# Editing a nanobody against a VOC family protein

The site on this VOC family protein poses a mixed chemical problem. Its strands offer backbone groups for hydrogen bonding among hydrophobic and aromatic side chains, while a neighbouring loop is rich in charge. A nanobody must cover the nonpolar surface without leaving buried polar groups unpaired. All structures and outcomes here are predicted, not measured.

Target sequence: MAVDHTGVMFTSEDTVEILSCMEDLAVRGDGRGWLNLLPWVEDEDRPPTSPLGRMFSARGPEIPQATWVPQHRRGRSTVRATIGISHPTGRFAVRRLAENGVHVPQAWTVRQDHVRRGLVFELPDGVGAAEVLRFLMAATEVLSGVATDGRWVADIAVQRGSRRG

Starting nanobody: QVQLQESGGGLVQAGDSLRLSCTTSGSISNILLNGWFRQAPGEEREFGASIFTSGNIAYADSVKGRFTISRDNAKNTVYLQMNSLKAEDTAVYYCAARVGSDSPGSAALTYWGQGTQVTVSS

Predicted complex (target, then binder):
Amino acid sequence: MAVDHTGVMFTSEDTVEILSCMEDLAVRGDGRGWLNLLPWVEDEDRPPTSPLGRMFSARGPEIPQATWVPQHRRGRSTVRATIGISHPTGRFAVRRLAENGVHVPQAWTVRQDHVRRGLVFELPDGVGAAEVLRFLMAATEVLSGVATDGRWVADIAVQRGSRRG
Amino acid sequence: QVQLQESGGGLVQAGDSLRLSCTTSGSISNILLNGWFRQAPGEEREFGASIFTSGNIAYADSVKGRFTISRDNAKNTVYLQMNSLKAEDTAVYYCAARVGSDSPGSAALTYWGQGTQVTVSS
């Protein structure tokens, strides 16, 4: 299955383009789209990574990566949207978010808060793209191992694989 | 799997212009952005310029105004036009592509070309 990718750079002060992209992903409903989001980091600020260092790491990546898989249908069932964040800050990330003023909504289910694999949430029906994006940016800034400056890189991915039947 | 091949490097005088090319092949639909990086002897590799598939462009401060990145999608080629070259621009220039993964949450990978030498003499 081929996956088409669109790379988008945006800032915390100008989210119109990325929100439009997220809304387009959400209306697909076919389970073939997702967003990956990470802060833009200049190469001189990028932490070095070696195969050996990666093998011995007890934590997630210094530059965090957030993921959103929109709600979609699978046959007659609805699959709820999910959010994931890989990050270097270790266990108890939900508490760390709260201590920094980033509160996970009560209706969201925490599926994972792992020292290395990071955070996973399941979202209830009807959470819009703007709320998702606000949460992802705020949480990613709190959980970042590197300085951030409000610039973001997004990977808008859409899986293609079917020819017209 | 993306393969990158740089060309266009060489020896020039300060003040000259030079255009680097980077031809990509393989799974090119997966590319999120292309970039040019450079590495002087004894230095770490540094960012120069990037172009996103959306059309967004970013430059390092050291090259802003002098270098221009562009893309020809028909030729699968990314260019770096370097004007007003200085001795400080001497480096091996690397083309890079950041490629999205085929599944949610997986890390993107960066592929690098072999590099092309640019030498600017005073």
């Amino acid at each position: 299955m081929a996956v088409d990718h669109t790379g988008v750079m945006f800032t915390s002060e100008d989210t119109v383009e990325i929100l439009s992209c997220m809304e387009d992903l959400a209306v697909r409903g076919d389970g073939r789209g997702w967003l990956n989001l990470l802060p833009w980091v200049e190469d001189e600020d990028r932490p070095p990574t070696s195969p050996l260092g990666r093998m011995f790491s007890a934590r997630g990546p210094e530059i965090p990566q957030a993921t959103w898989v929109p709600q979609h249908r699978r046959g007659r069932s609805t699959v709820r949207a999910t959010i994931g964040i890989s990050h270097p800050t270790g266990r108890f990330a939900v508490r760390r978010l709260a201590e920094n003023g980033v509160h996970v909504p009560q209706a969201w289910t925490v599926r994972q808060d792992h020292v290395r694999r990071g955070l996973v949430f399941e979202l209830p029906d009807g959470v819009g793209a703007a709320e998702v994006l606000r949460f992802l940016m705020a949480a990613t800034e709190v959980l970042s191992g590197v300085a951030t400056d409000g610039r973001w890189v997004a990977d808008i991915a859409v899986q293609r694989g079917s020819r017209r039947g | 799997q993306v393969q990158l091949q740089e060309s266009g490097g060489g020896l020039v005088q300060a003040g000259d212009s030079l255009r680097l090319s980077c031809t990509t092949s393989g799974s090119i639909s997966n590319i999120l952005l292309n970039g040019w990086f450079r590495q002087a002897p004894g230095e770490e590799r540094e960012f120069g310029a990037s172009i996103f598939t959306s059309g967004n462009i970013a430059y390092a401060d050291s090259v802003k105004g002098r270098f221009t990145i562009s893309r020809d999608n028909a030729k699968n080629t990314v260019y770096l036009q370097m004007n007003s070259l200085k001795a400080e621009d001497t480096a091996v220039y690397y083309c890079a592509a950041r490629v999205g993964s085929d599944s949610p949450g997986s890390a993107a990978l960066t592929y690098w070309g072999q590099g092309t030498q640019v030498t600017v003499s005073s």

Numbering is sequential along each chain and follows no antibody scheme. Each trial edits the incumbent, the best design so far.

## Trial 1: S to D at position 54, G to N at position 100

Binder S54, in CDR2, hydrogen-bonds to the backbone of target G7 and rests against V8. Binder G100, in CDR3, grazes target H5 and D155. The model suggests that the edits hinder recognition. No reliable pose emerges, and neither edit can be singled out.

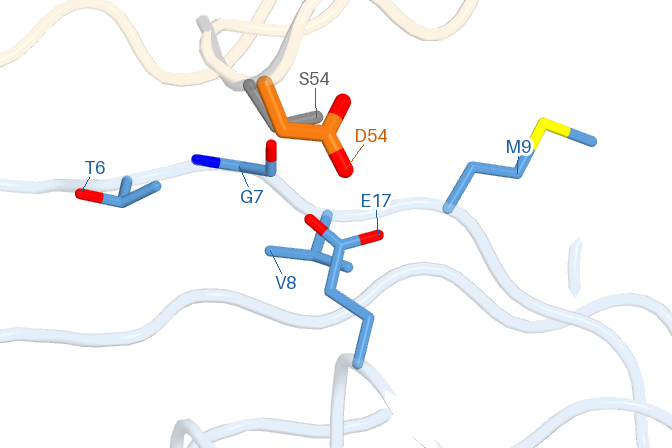
S to D at position 54 is overlaid on the earlier pose near target G7 and V8, with the old side chain gray, the new one orange and target residues blue. In every panel, a dashed line is a polar contact in that particular model; the discussion ignores those that don't recur across predictions.

## Trial 2: S to D at position 103

Binder S103, in CDR3, only brushes target W34. The edit is predicted to enhance recognition and is carried forward. D103 makes the same marginal contact, so the contacts do not explain the gain.

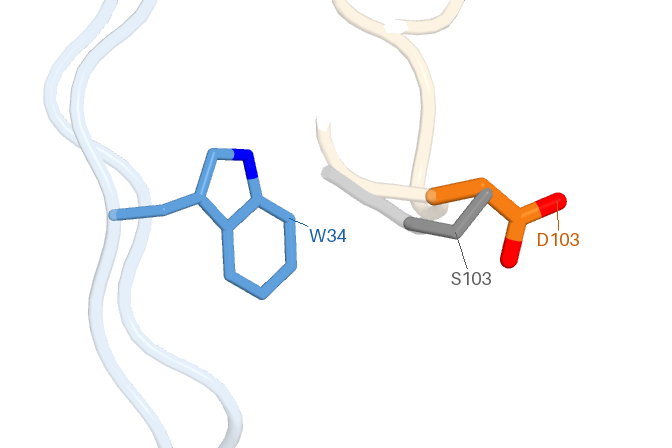
S to D at position 103 appears beside target W34.

## Trial 3: N to W at position 30, F to W at position 52

Binder N30, in CDR1, lies against target H5, while binder F52, in CDR2, nestles among target G7, V8, M9, W40 and V153. In silico, the pair looks like a large downgrade. No dependable pose is found. An indole may be too large for the space around F52, although position 30 could also be responsible.

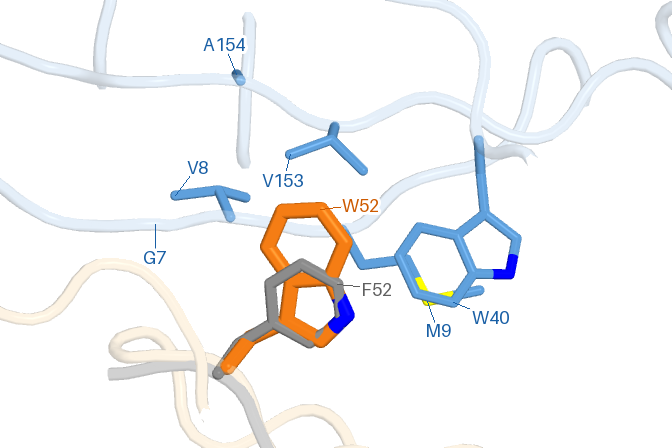
F to W at position 52 is overlaid on the earlier pose among target M9, W40 and V153.

## Trial 4: N to W at position 56, A to L at position 107

Binder N56, in CDR2, contacts target M9 and hydrogen-bonds to its backbone. Binder A107, in CDR3, scarcely reaches target Q65. This form is predicted to perform worse than the incumbent. Its placement is uncertain, and loss of the N56 amide is one possible cause.

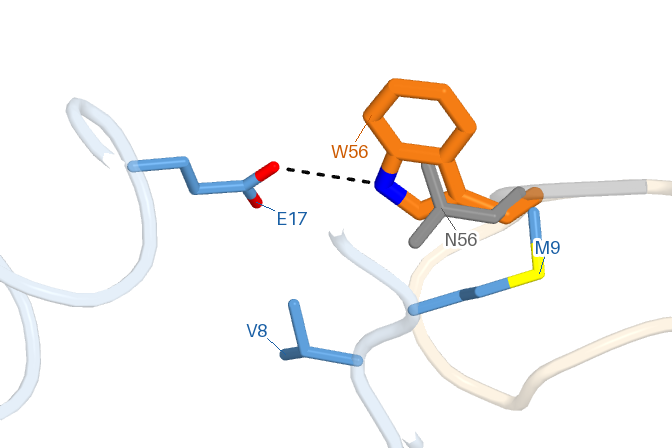
N to W at position 56 appears with target V8, M9 and E17.

## Trial 5: P to I at position 104

Binder P104, in CDR3, sits against target W34. The edit is computed to be a large loss for binding, with no settled pose. Isoleucine is also nonpolar, so hydrophobicity alone seems insufficient here.

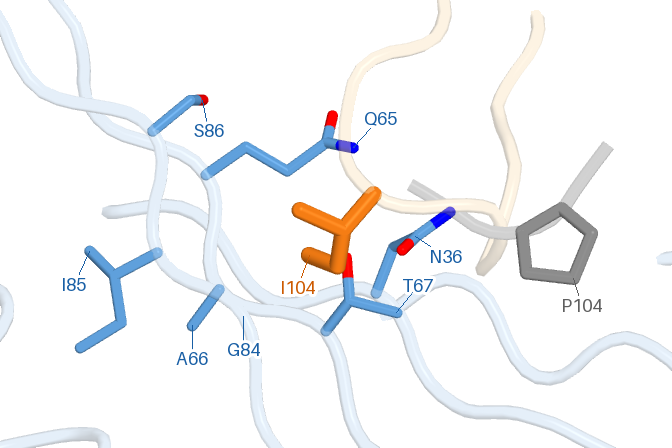
P to I at position 104 is overlaid on the earlier pose near target N36, Q65 and T67.

## Trial 6: P to F at position 104

An aromatic side chain replaces the same proline beside target W34. With it installed, the binder is expected to be far inferior. The model cannot place it reliably, which suggests that potential stacking with tryptophan does not make up for losing proline.

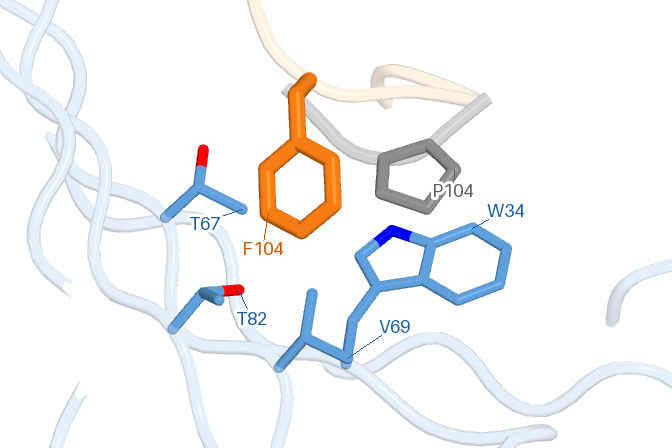
P to F at position 104 is overlaid on the earlier pose near target W34, T67 and V69.

## Trial 7: N to Y at position 56, G to N at position 105

Binder N56 bonds to the backbone of target M9, and the backbone of binder G105, in CDR3, bonds to target Q65. The model suggests that the edits greatly hinder recognition. No trustworthy pose results. Either hydrogen bond could be disrupted.

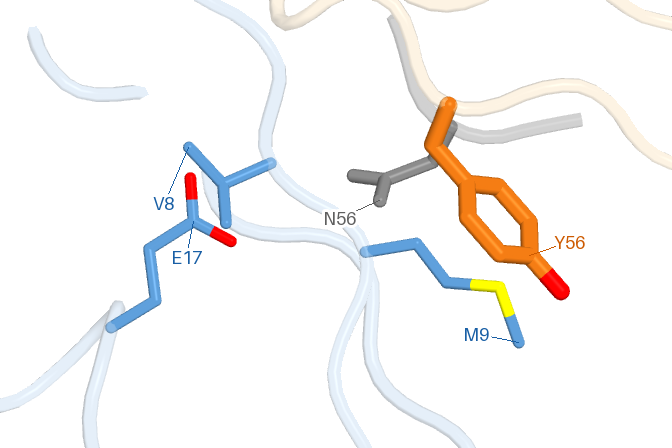
N to Y at position 56 appears with target V8, M9 and E17.

## Trial 8: G to Y at position 100, G to N at position 105

Binder G100 lightly touches target H5 and D155, and binder G105 bonds to target Q65. Per the model, the pair severely impairs recognition. The pose is unresolved. Glycine tolerates tight spaces and unusual backbone angles, which CDR3 may need at either position.

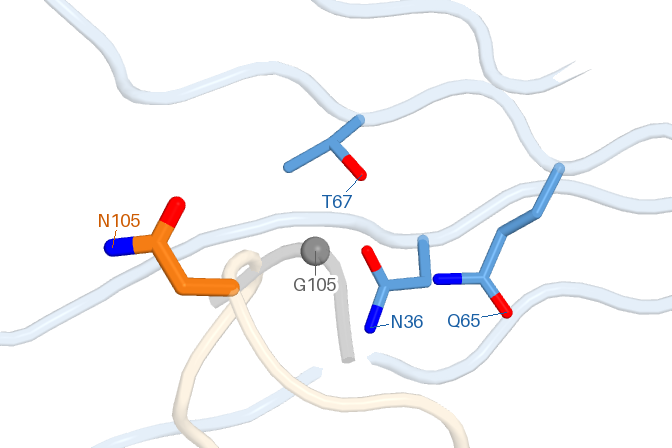
G to N at position 105 is overlaid on the earlier pose near target N36, Q65 and T67.

## Trial 9: P to N at position 104

A small polar residue replaces the proline resting on target W34. In silico, this is a large downgrade, without a reliable pose. Aliphatic, aromatic and polar replacements all fare badly, so proline's compact ring or its restraint of the backbone probably matters.

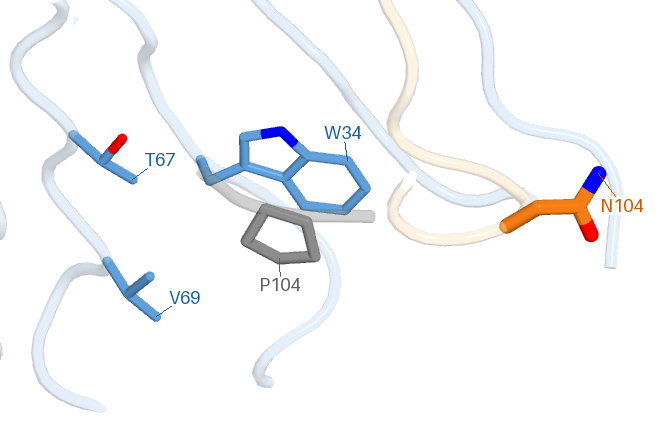
P to N at position 104 is overlaid on the earlier pose near target W34, T67 and V69.

## Trial 10: F to M at position 52

Binder F52 spans target G7, V8, M9, W40 and V153. The methionine form is predicted to perform far worse than the incumbent. It has no convincing pose. A flexible chain probably cannot fill this hydrophobic patch as a flat phenyl ring does, and the earlier tryptophan result is consistent with a need for close fit.

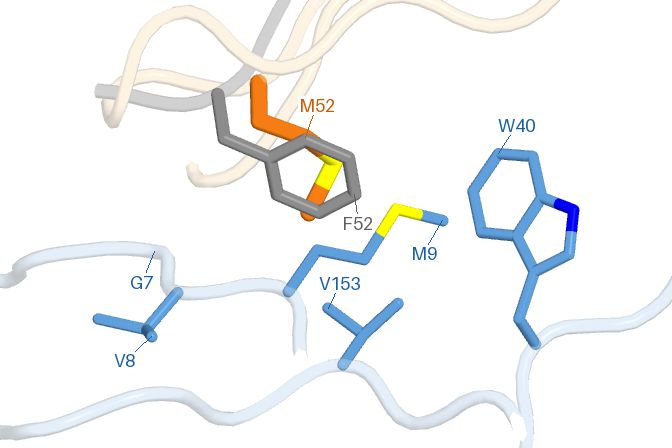
F to M at position 52 appears among target G7, V8, M9, W40 and V153.

## Trial 11: T to Y at position 53, G to Y at position 105

Binder T53, in CDR2, hydrogen-bonds to the backbone of target G7, while binder G105 bonds to target Q65. The computed result is a large loss for binding, and the placement is uncertain. Either bulky ring could crowd a closely bonded contact.

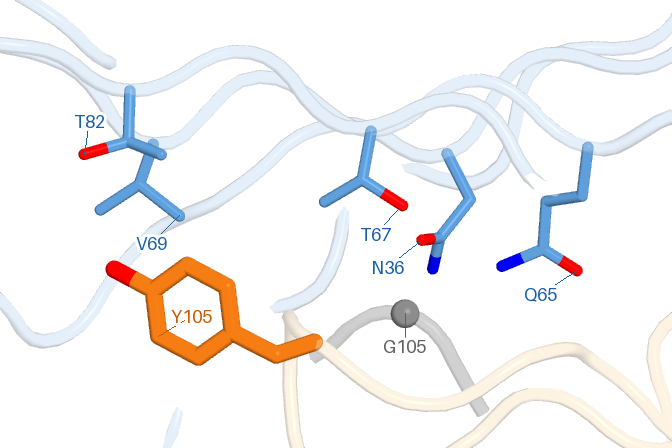
G to Y at position 105 appears with target N36, Q65 and T67.

## Trial 12: L to V at position 32, A to R at position 107

Binder L32, in CDR1, contacts target H5, G7 and D155, while binder A107 grazes target Q65. With both edits installed, the binder is expected to be far superior, and it becomes the incumbent.

V32 keeps the same partners. R107 forms a salt bridge with target E44, lies against P61 and Q65, and hydrogen-bonds to the I63 backbone. Elsewhere, the binder's own E44, in the framework, gains a salt bridge with target R46, and binder A58 meets target W40. Arginine's reach and charge plausibly suit this acidic region, but its contribution is not isolated from valine's.

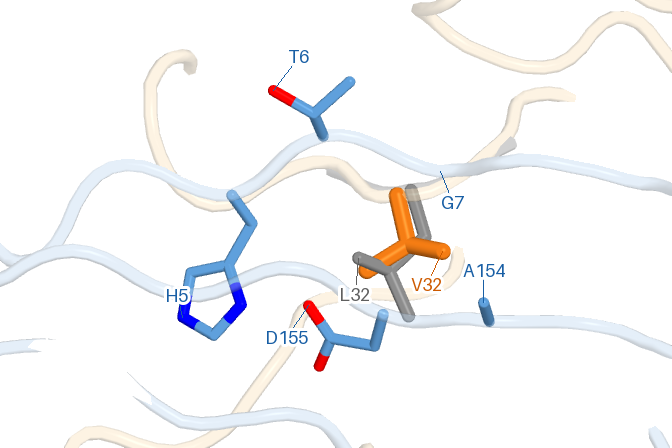
L to V at position 32 appears with target H5, G7 and D155.

## Trial 13: N to Q at position 56

The edit adds one methylene to the side chain that bonds to the backbone of target M9. The model suggests that it greatly hinders recognition.

Q56 still touches M9 but loses the hydrogen bond, and the pose shifts. Binder S29, N30 and V32 lose their contacts with target H5, while binder R98 gains bonds to target I63 and Q65. The amide apparently needs asparagine's exact reach, which also fits the paired tryptophan and tyrosine results.

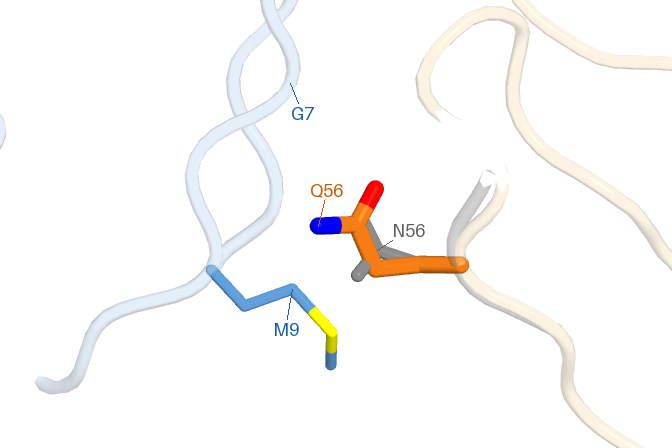
N to Q at position 56 appears near target G7 and M9, with the old binder overlaid on the new pose.

## Trial 14: L to Y at position 33, A to L at position 108

Binder L33, in CDR1, only skims target W40 and D45, and binder A108, in CDR3, has no steady target contact. Per the model, the pair enhances recognition, and both edits are kept.

Y33 lies against target W40 and V153 and hydrogen-bonds to D45. L108 contacts target N36 and D155, and its backbone bonds to Q65. Some contacts lapse, including binder V32 with target H5 and a backbone bond from binder G105 to target N36. Tyrosine seems suited to a boundary between nonpolar and acidic surface, and leucine may fill unused space, though neither is tested alone.

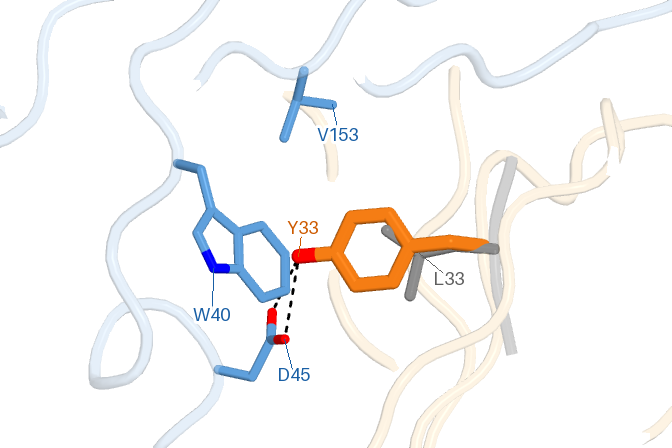
L to Y at position 33 appears with target W40, D45 and V153.

## Trial 15: N to S at position 30, D to R at position 103

Binder N30 rests on target H5, and binder D103 brushes target W34. In silico, the pair makes little difference, so the incumbent stays. S30 only grazes target V3 and H5, and R103 remains marginal at W34. Both positions may be tolerant, or the effects may cancel.

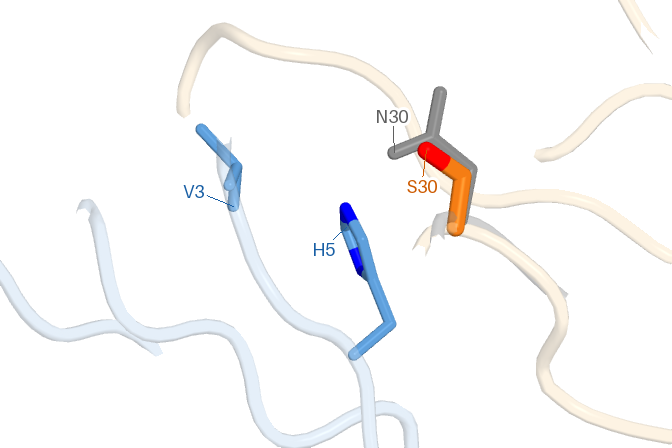
N to S at position 30 appears with target V3 and H5.

## The final design and what the target favors

The best design comes from trial 14 and carries V32, Y33, D103, R107 and L108. It is predicted to bind far better than the start, with a confidently modelled interface.

Final nanobody: QVQLQESGGGLVQAGDSLRLSCTTSGSISNIVYNGWFRQAPGEEREFGASIFTSGNIAYADSVKGRFTISRDNAKNTVYLQMNSLKAEDTAVYYCAARVGSDDPGSRLLTYWGQGTQVTVSS

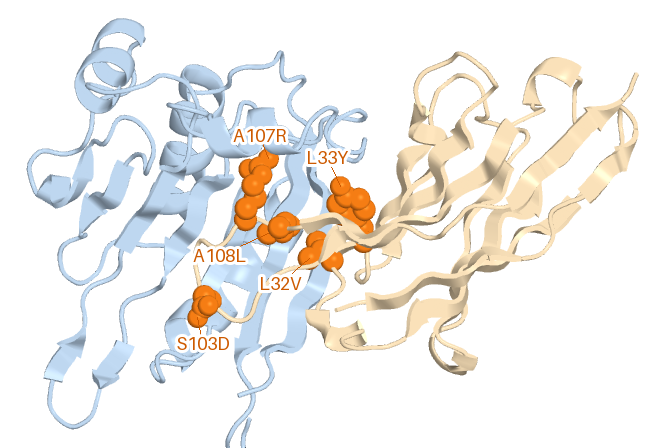
The final complex shows the target in pale blue and the binder in pale orange, with side chains that differ from the start as orange spheres.

The predictions favor a binder that hydrogen-bonds to the target's strand backbone from V3 to M9, using binder S29, T53, S54 and the short amide of N56. They also favor a phenyl ring at binder position 52, against target M9, W40 and V153, and proline at 104, against target W34 and V69.

Around this core, the favored designs carry longer side chains where contact starts out sparse: a hydroxyl-bearing aromatic at 33, a long cation at 107 and an aliphatic group at 108. Evidence for these, and for the smaller valine at 32, comes only from paired edits. In the final model, binder R107 contacts target P61 and I63, while binder R98 supplies the salt bridges to target E44 and D45. Aspartate is preferred to serine at 103, though negative charge may not be essential.

The predictions argue against replacing binder F52 or P104 and against lengthening N56. On weaker evidence from paired edits, they also discourage adding side chains at G100 or G105, bulk at T53 or an acid at S54.